The starting design was a nanobody modelled against a DUF2489 domain-containing protein from Xanthomonadaceae, resting its CDR2 and CDR3 loops on a largely helical surface. All structures and all shifts in binding described here were computed, and none was checked by experiment.

Target sequence: MTQHMSHEEYIQSVRTRVVEICSGILDGTFPVLEGCRLLSSLRWEAQVDQSDTDFDTFTAIDSETDALPIGEVRRNWDPEALQALEPEIRSATEWASSLALPACKAVVQRFGA

Starting nanobody: QVQLVESGGGSVQPGESLRLSCQASGRSVSDLSMAWYRQAPGKQRELVARIFTVGIIIYGDSAWGRFTISRDNTRNTVYLQMTSLNVEDTAVYYCNGVPKFRGGLEDSGDYWGRGTQVTVSS

Co-folded model of the target and the binder:
């Protein structure tokens, strides 16, 4: 029997997931491009303000990198094509990290306190 | 060949305003994620403001509430309007441009200007 969550319990579960993803980006255990994509998708469910600059950062990184095969979609790509994209994915990852790390730190402080 | 040229720097008193300009050539500013960074002596370079290709804007902590980034596609220029300047804003300000990642196309490397000096002193 699936346990029914209250609205507040659901929002907190989403915010816990957000903190987990952000913490993984910060300690290097979660890929930054995939993490930003997930964080952007969780924005509404986490009840984040439309003017939140940290989530704006995640959304913008997702938008700037949406042509790159990251996460599960890589399974559908030719291995040679993936290898040819590796330099661009590495460059995007370095660029994204410089923007996402401060944003992740701020989010963990706000949600994890 | 993409070139970014900053201008508008100078010396001002605390509380005054400056407007920096970054004019691009060789590529449209609408195709670049454009940013201002700054570096004070002995400090790491830091983000001041960024306007992404999709129009989203972010500000670094030091710029929040005082600086505004904007883009003029007609002049192929990005601006940084700085207000309420203080001595901590003294730095070289650099324009940066990063092409959108397109998945297997041309080199997308970062573009940087030479910088423009801003000095705030009483």
């Amino acid at each position: 029997m699936t346990q029914h969550m209250s609205h507040e319990e659901y929002i907190q579960s989403v915010r816990t997931r957000v903190v987990e993803i952000c913490s993984g980006i910060l300690d290097g255990t979660f890929p930054v491009l995939e993490g930003c994509r997930l964080l952007s998708s969780l924005r509404w469910e986490a009840q984040v303000d439309q003017s939140d600059t940290d989530f704006d950062t995640f959304t913008a990184i997702d938008s700037e990198t949406d042509a790159l095969p990251i996460g599960e979609v890589r399974r559908n790509w030719d291995p040679e094509a993936l290898q040819a994209l590796e330099p661009e994915i590495r460059s995007a990852t370095e660029w994204a990290s410089s923007l996402a790390l401060p944003a992740c730190k701020a989010v963990v402080q706000r949600f994890g306190a | 060949q993409v070139q970014l040229v900053e201008s508008g720097g100078g010396s001002v008193q605390p509380g005054e305003s400056l407007r920096l300009s970054c004019q691009a050539s060789g590529r449209s500013v609408s195709d670049l994620s454009m940013a201002w960074y700054r570096q004070a002596p002995g400090k790491q370079r830091e983000l001041v403001a960024r306007i992404f290709t999709v129009g989203i804007i972010i500000y670094g902590d030091s710029a929040w509430g005082r600086f505004t980034i904007s883009r003029d596609n007609t002049r192929n220029t990005v601006y940084l309007q700085m207000t309420s300047l203080n001595v901590e804003d003294t730095a070289v300000y650099y324009c940066n441009g990063v092409p959108k990642f397109r998945g297997g196309l041309e080199d997308s490397g970062d573009y940087w200007g030479r910088g423009t000096q801003v000095t705030v002193s009483s």

Numbering runs sequentially along each chain, without an antibody scheme. In CDR2, the binder's F52 lay against the target's A60, E64, W95 and L99, while the binder's T53 hydrogen-bonded to target E64. In CDR3, F101 sat among residues from two target helices and the loop after E64, and the backbone of binder residues 102 to 104 hydrogen-bonded to target E88. Every change below is to the binder, and each variant was compared with the current lead, initially this design.

The first variant combined V54Y and V98Y. V54 in CDR2 had touched the target's S63, and V98 in CDR3 the target's W95. Computed binding went down sharply, and no reliable pose emerged. Tyrosine is much larger than valine, so crowding at either site is plausible.

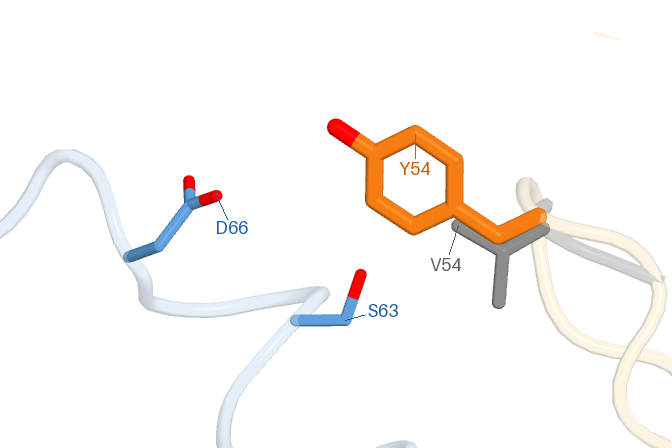
V54Y near target S63 and D66, with the old side chain gray, the new one orange and target residues blue. The close-ups each come from a single predicted structure, whose polar contacts are dashed; the text goes by what most predictions agree on, which may be fewer bonds.

Next came F101L with R102F. F101 had contacted the target's T65, L68, S91, A92 and W95 and shared a backbone hydrogen bond with E64, while R102 bonded through its backbone to target E88. The pair underperformed badly in silico and could not be placed with confidence. Leucine may have underfilled the ring's site, or phenylalanine may have suited the acidic neighbourhood poorly.

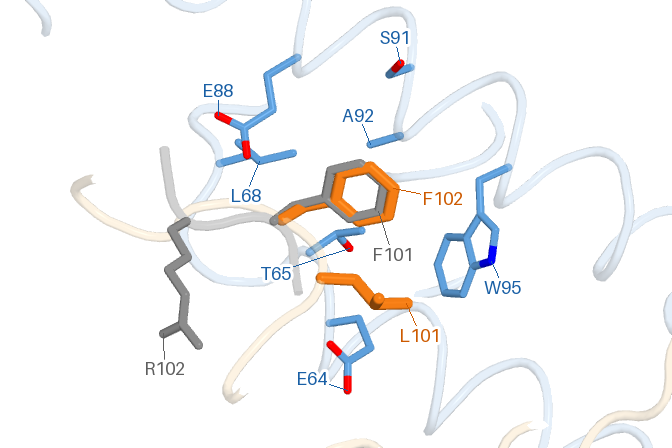
F101L and R102F with target E64, T65, L68, E88, S91, A92 and W95.

K100D reversed the charge of a CDR3 residue that lay against the target's E64. It was predicted to destabilize the complex severely, leaving the pose uncertain. A carboxylate so close to target E64 and D66 was probably repelled.

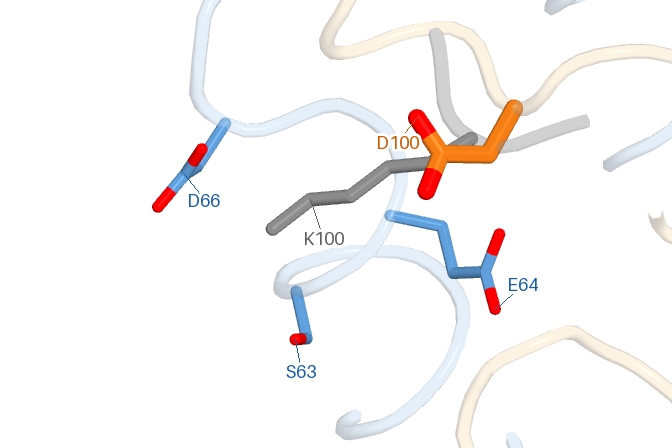
K100D beside target S63, E64 and D66.

F52W and T53F together enlarged two CDR2 residues. F52 had covered the target's A60, E64, W95 and L99, and T53 had bonded to target E64 through both backbone and side chain. Computed binding fell steeply, with no dependable pose. Added bulk or the lost hydroxyl could have been responsible, but the two changes cannot be separated.

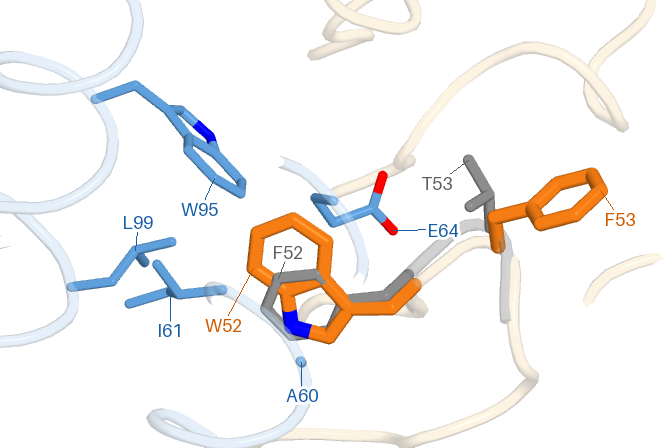
F52W and T53F, laid onto the lead's pose, with target A60, I61, E64, W95 and L99.

I56H replaced a CDR2 isoleucine that touched the target's D56, T59 and A60. This variant outperformed the starting design in silico and became the current lead. The histidine contacted target T53, D56, T57 and A60 and hydrogen-bonded to both the backbone and side chain of T57, while the binder's V54 gained contact with target A60. An imidazole can pack and hydrogen-bond at once, which likely suited this polar stretch of helix.

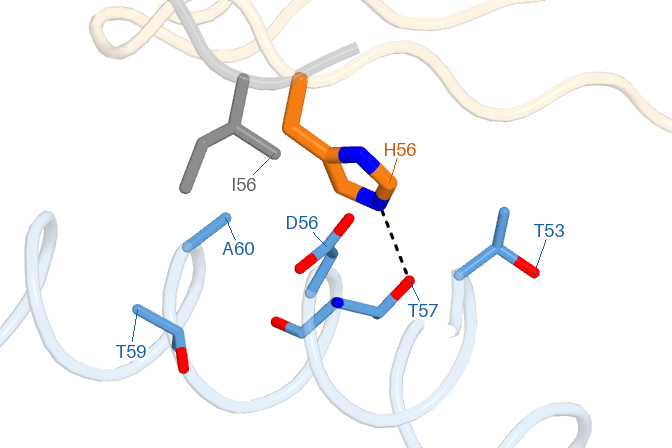
I56H among target T53, D56, T57, T59 and A60.

G103A added a methyl group in CDR3, where glycine had offered only a backbone hydrogen bond to the target's E88. The change was predicted to stabilize the complex and was carried forward. Alanine kept that bond and reached target L85, although the binder's F52 lost contact with target E64. The small hydrophobic contact, and perhaps a less flexible loop, may explain the gain.

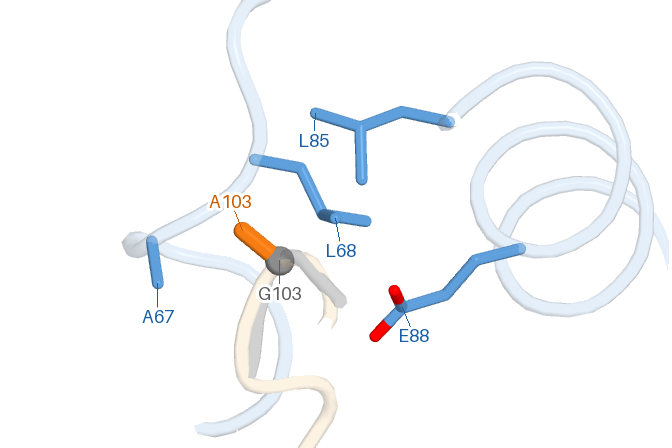
G103A with target A67, L68, L85 and E88.

Another variant paired F52L with F101R. In the current lead, F52 touched the target's A60, I61, W95 and L99, and F101 occupied its site between target L68 and W95, also contacting E88. Computed binding dropped heavily, and the model found no convincing arrangement. Removing both rings, and putting a charge into a largely nonpolar site, probably undermined the core of the interface.

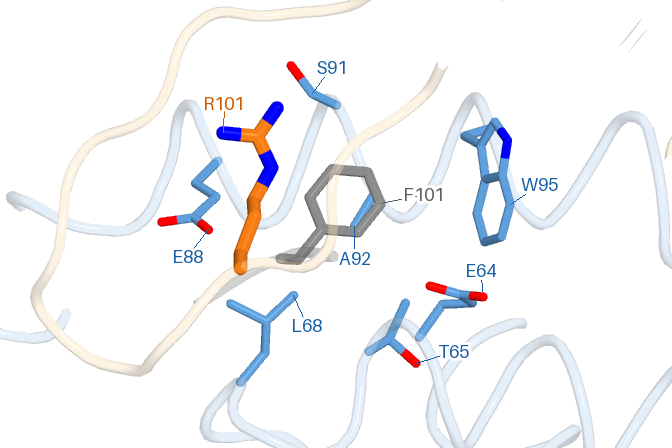
F101R, laid onto the lead's pose, with target E64, T65, L68, E88, S91, A92 and W95.

T53I exchanged the binder threonine that hydrogen-bonded to the target's E64 for a nonpolar residue, also branched. It underperformed the current lead by a wide margin in silico. Isoleucine kept the backbone bond and the contact with E64 but could not make the side-chain bond. Farther away, the binder's A103 lost its hold on target L85 and E88, so the cost may have involved CDR3 as well as the missing hydroxyl.

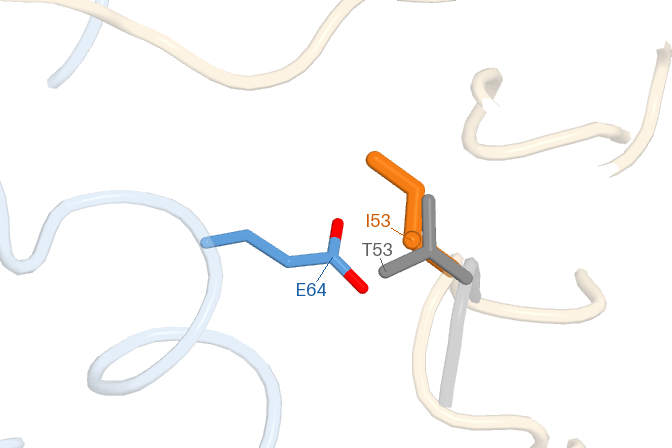
T53I next to target E64.

T53I was then tried together with R102K, at a position whose arginine bonded through its backbone to the target's E88. Computed binding went up, and both changes entered the current lead. I53 met target E64 as in the preceding variant, K102 kept the bond to E88, and the binder's K100 gained a salt bridge with target D66. Since T53I alone had fared poorly, R102K made the difference on that background, perhaps by letting CDR3 settle differently. Its own contacts did not explain the effect, and it was never tried alone.

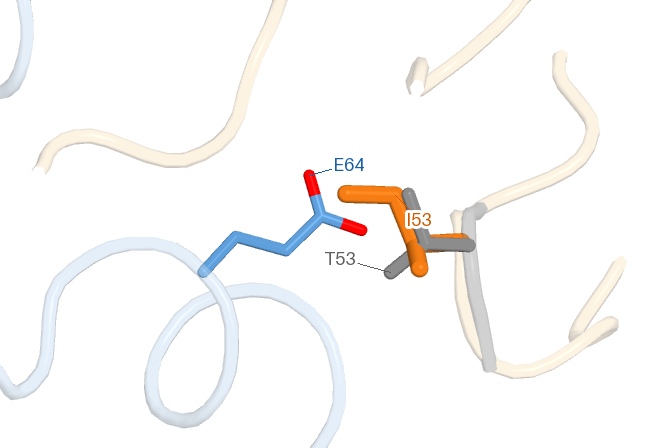
T53I, from the variant also carrying R102K, next to target E64.

H56I restored the original isoleucine in place of the histidine, which by now hydrogen-bonded to the target's T53 and T57. The reversal was predicted to destabilize the complex. Isoleucine touched only target D56 and A60. The binder's F52 also lost target I61, and its K100 lost a bond to the backbone of target S63. This supported the inference that histidine's polar contacts helped seat the binder.

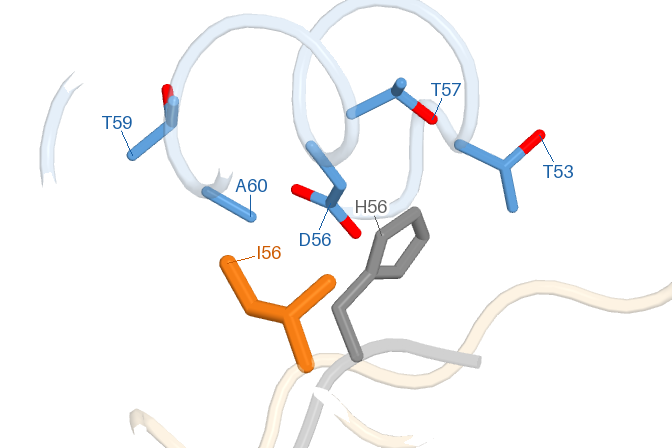
H56I among target T53, D56, T57, T59 and A60.

S33Y was combined with K102I. S33 in CDR1 had only grazed the target's E64 and W95, whereas K102 made the backbone bond to target E88. The variant fell far short of the current lead in silico. Tyrosine pressed against E64 and W95, but the pose shifted and I102 merely brushed W95, without the E88 bond. The binder's V54 gained contacts with target S63 and E64, while its R50, F52 and I53 lost target L99, I61 and E64, respectively. The tyrosine may have levered the binder aside, though either change could have contributed.

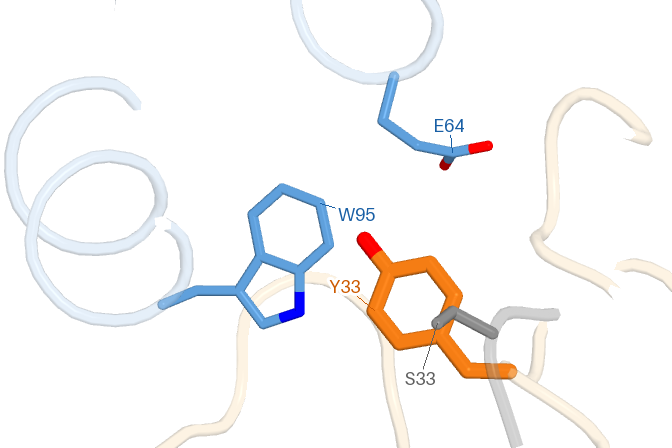
S33Y with target E64 and W95.

V54K put a long, charged side chain where valine had touched the target's A60. Computed binding went down greatly. Lysine formed a salt bridge with target D66 and hydrogen bonds with S63 and E64, but in a shifted pose. The binder's F52 lost target I61, its I53 no longer lay against target E64, and its H56 traded the bond to target T53 for one to S63. The attractive new contacts apparently did not repay the disturbance to CDR2.

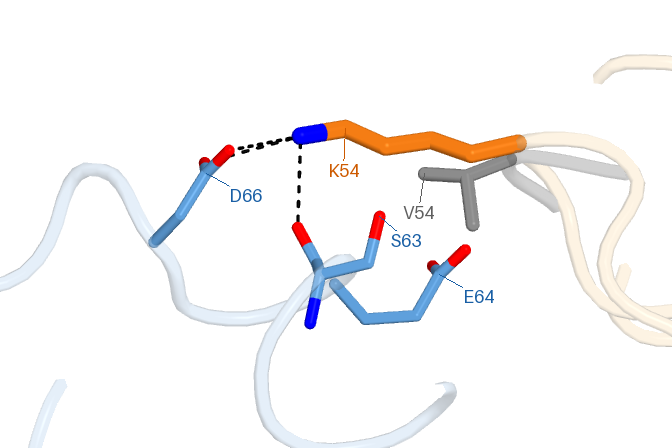
V54K with target S63, E64 and D66, the lead being laid onto the variant's pose.

F52Y and H56S altered the ring lying on the target's A60, I61, W95 and L99 and the histidine bonded to target T53 and T57. Together they were predicted to destabilize the complex strongly. The binder adopted a different pose, with Y52 against target S23 and D27 and S56 making no lasting contact. A hydroxyl may have been unwelcome on the hydrophobic patch, and serine may have been too short to replace histidine.

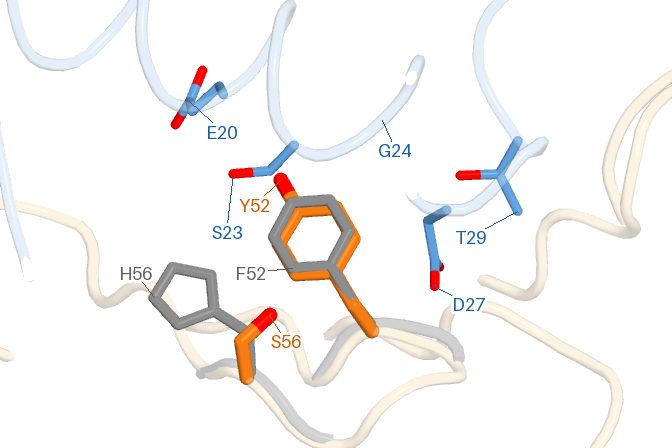
F52Y and H56S with target E20, S23, G24, D27 and T29, the lead being laid onto the variant's pose.

F101I changed only the CDR3 ring that contacted the target's T65, L68, E88, S91, A92 and W95. It underperformed markedly in silico. The binder docked elsewhere, with I101 against target T29, F30 and P31 and its backbone bonded to G28. Hydrophobicity alone seemed insufficient for the original site, which probably needed a flat ring.

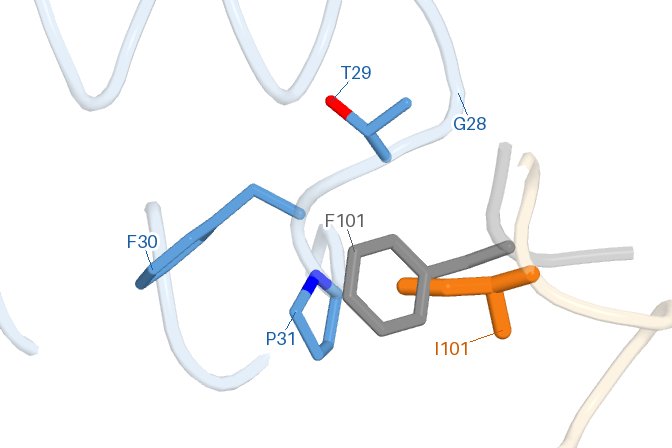
F101I with target G28, T29, F30 and P31, the lead being laid onto the variant's pose.

F101Y added just a hydroxyl to that same ring, nestled between the target's L68 and W95. Computed binding again plunged. Tyrosine likewise ended up at target G28 to P31, in a pose unlike the lead's. Aromaticity was therefore not enough either, suggesting a snug site with no room or partner for a hydroxyl.

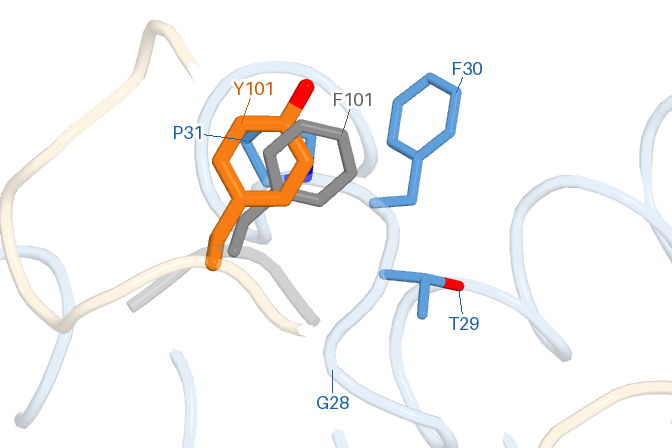
F101Y with target G28, T29, F30 and P31, the lead being laid onto the variant's pose.

G104Y placed a large ring on a CDR3 glycine whose backbone bonded to the target's E88. The predicted destabilization was large. Tyrosine lost that bond and only skimmed target L85. The binder's A103 let go of L85 and E88, and its K100 lost the bond to target S63. Glycine probably permitted a loop shape that tyrosine could not.

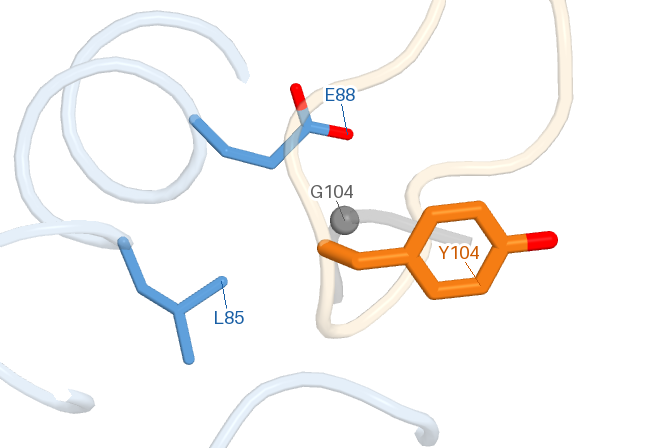
G104Y near target L85 and E88.

The best design overall carried T53I, I56H, R102K and G103A. It far outperformed the starting design in silico, and its interface was predicted with confidence.

Final nanobody: QVQLVESGGGSVQPGESLRLSCQASGRSVSDLSMAWYRQAPGKQRELVARIFIVGHIIYGDSAWGRFTISRDNTRNTVYLQMTSLNVEDTAVYYCNGVPKFKAGLEDSGDYWGRGTQVTVSS

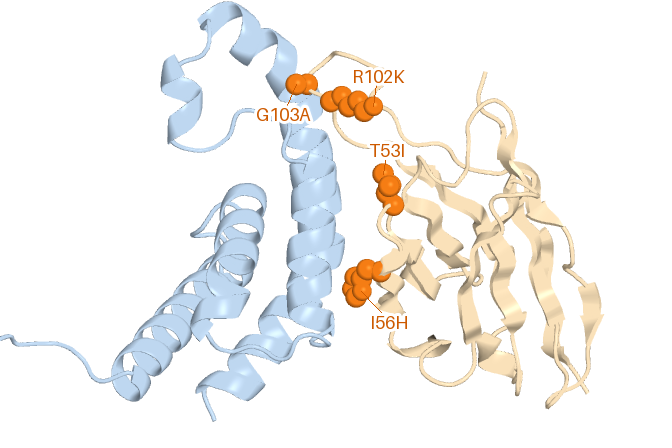
The final complex, with the target pale blue, the binder pale orange and side chains that differ from the start as orange spheres.

For this target, the predictions favored a hydrophobic core with polar contacts around it. Phenylalanine at binder position 101 filled the site by target L68, A92 and W95, and neither isoleucine nor tyrosine could stand in. Phenylalanine was also preferred at binder position 52, over target A60, I61, W95 and L99, although its replacements were tried only alongside other changes. Around this core, the models favored binder H56 for hydrogen bonds to target T53 and T57, K100 near target E64 and D66, and a compact V54. Binder residues 102 to 104 did best as lysine, alanine and glycine, presenting their backbone to target E88 and a methyl group to L85. Isoleucine at binder position 53 was favored only in company with K102.

The predictions argued against a negative charge at binder position 100, bulk at 54 or 104, and new contacts gained at the price of displacing the established pose.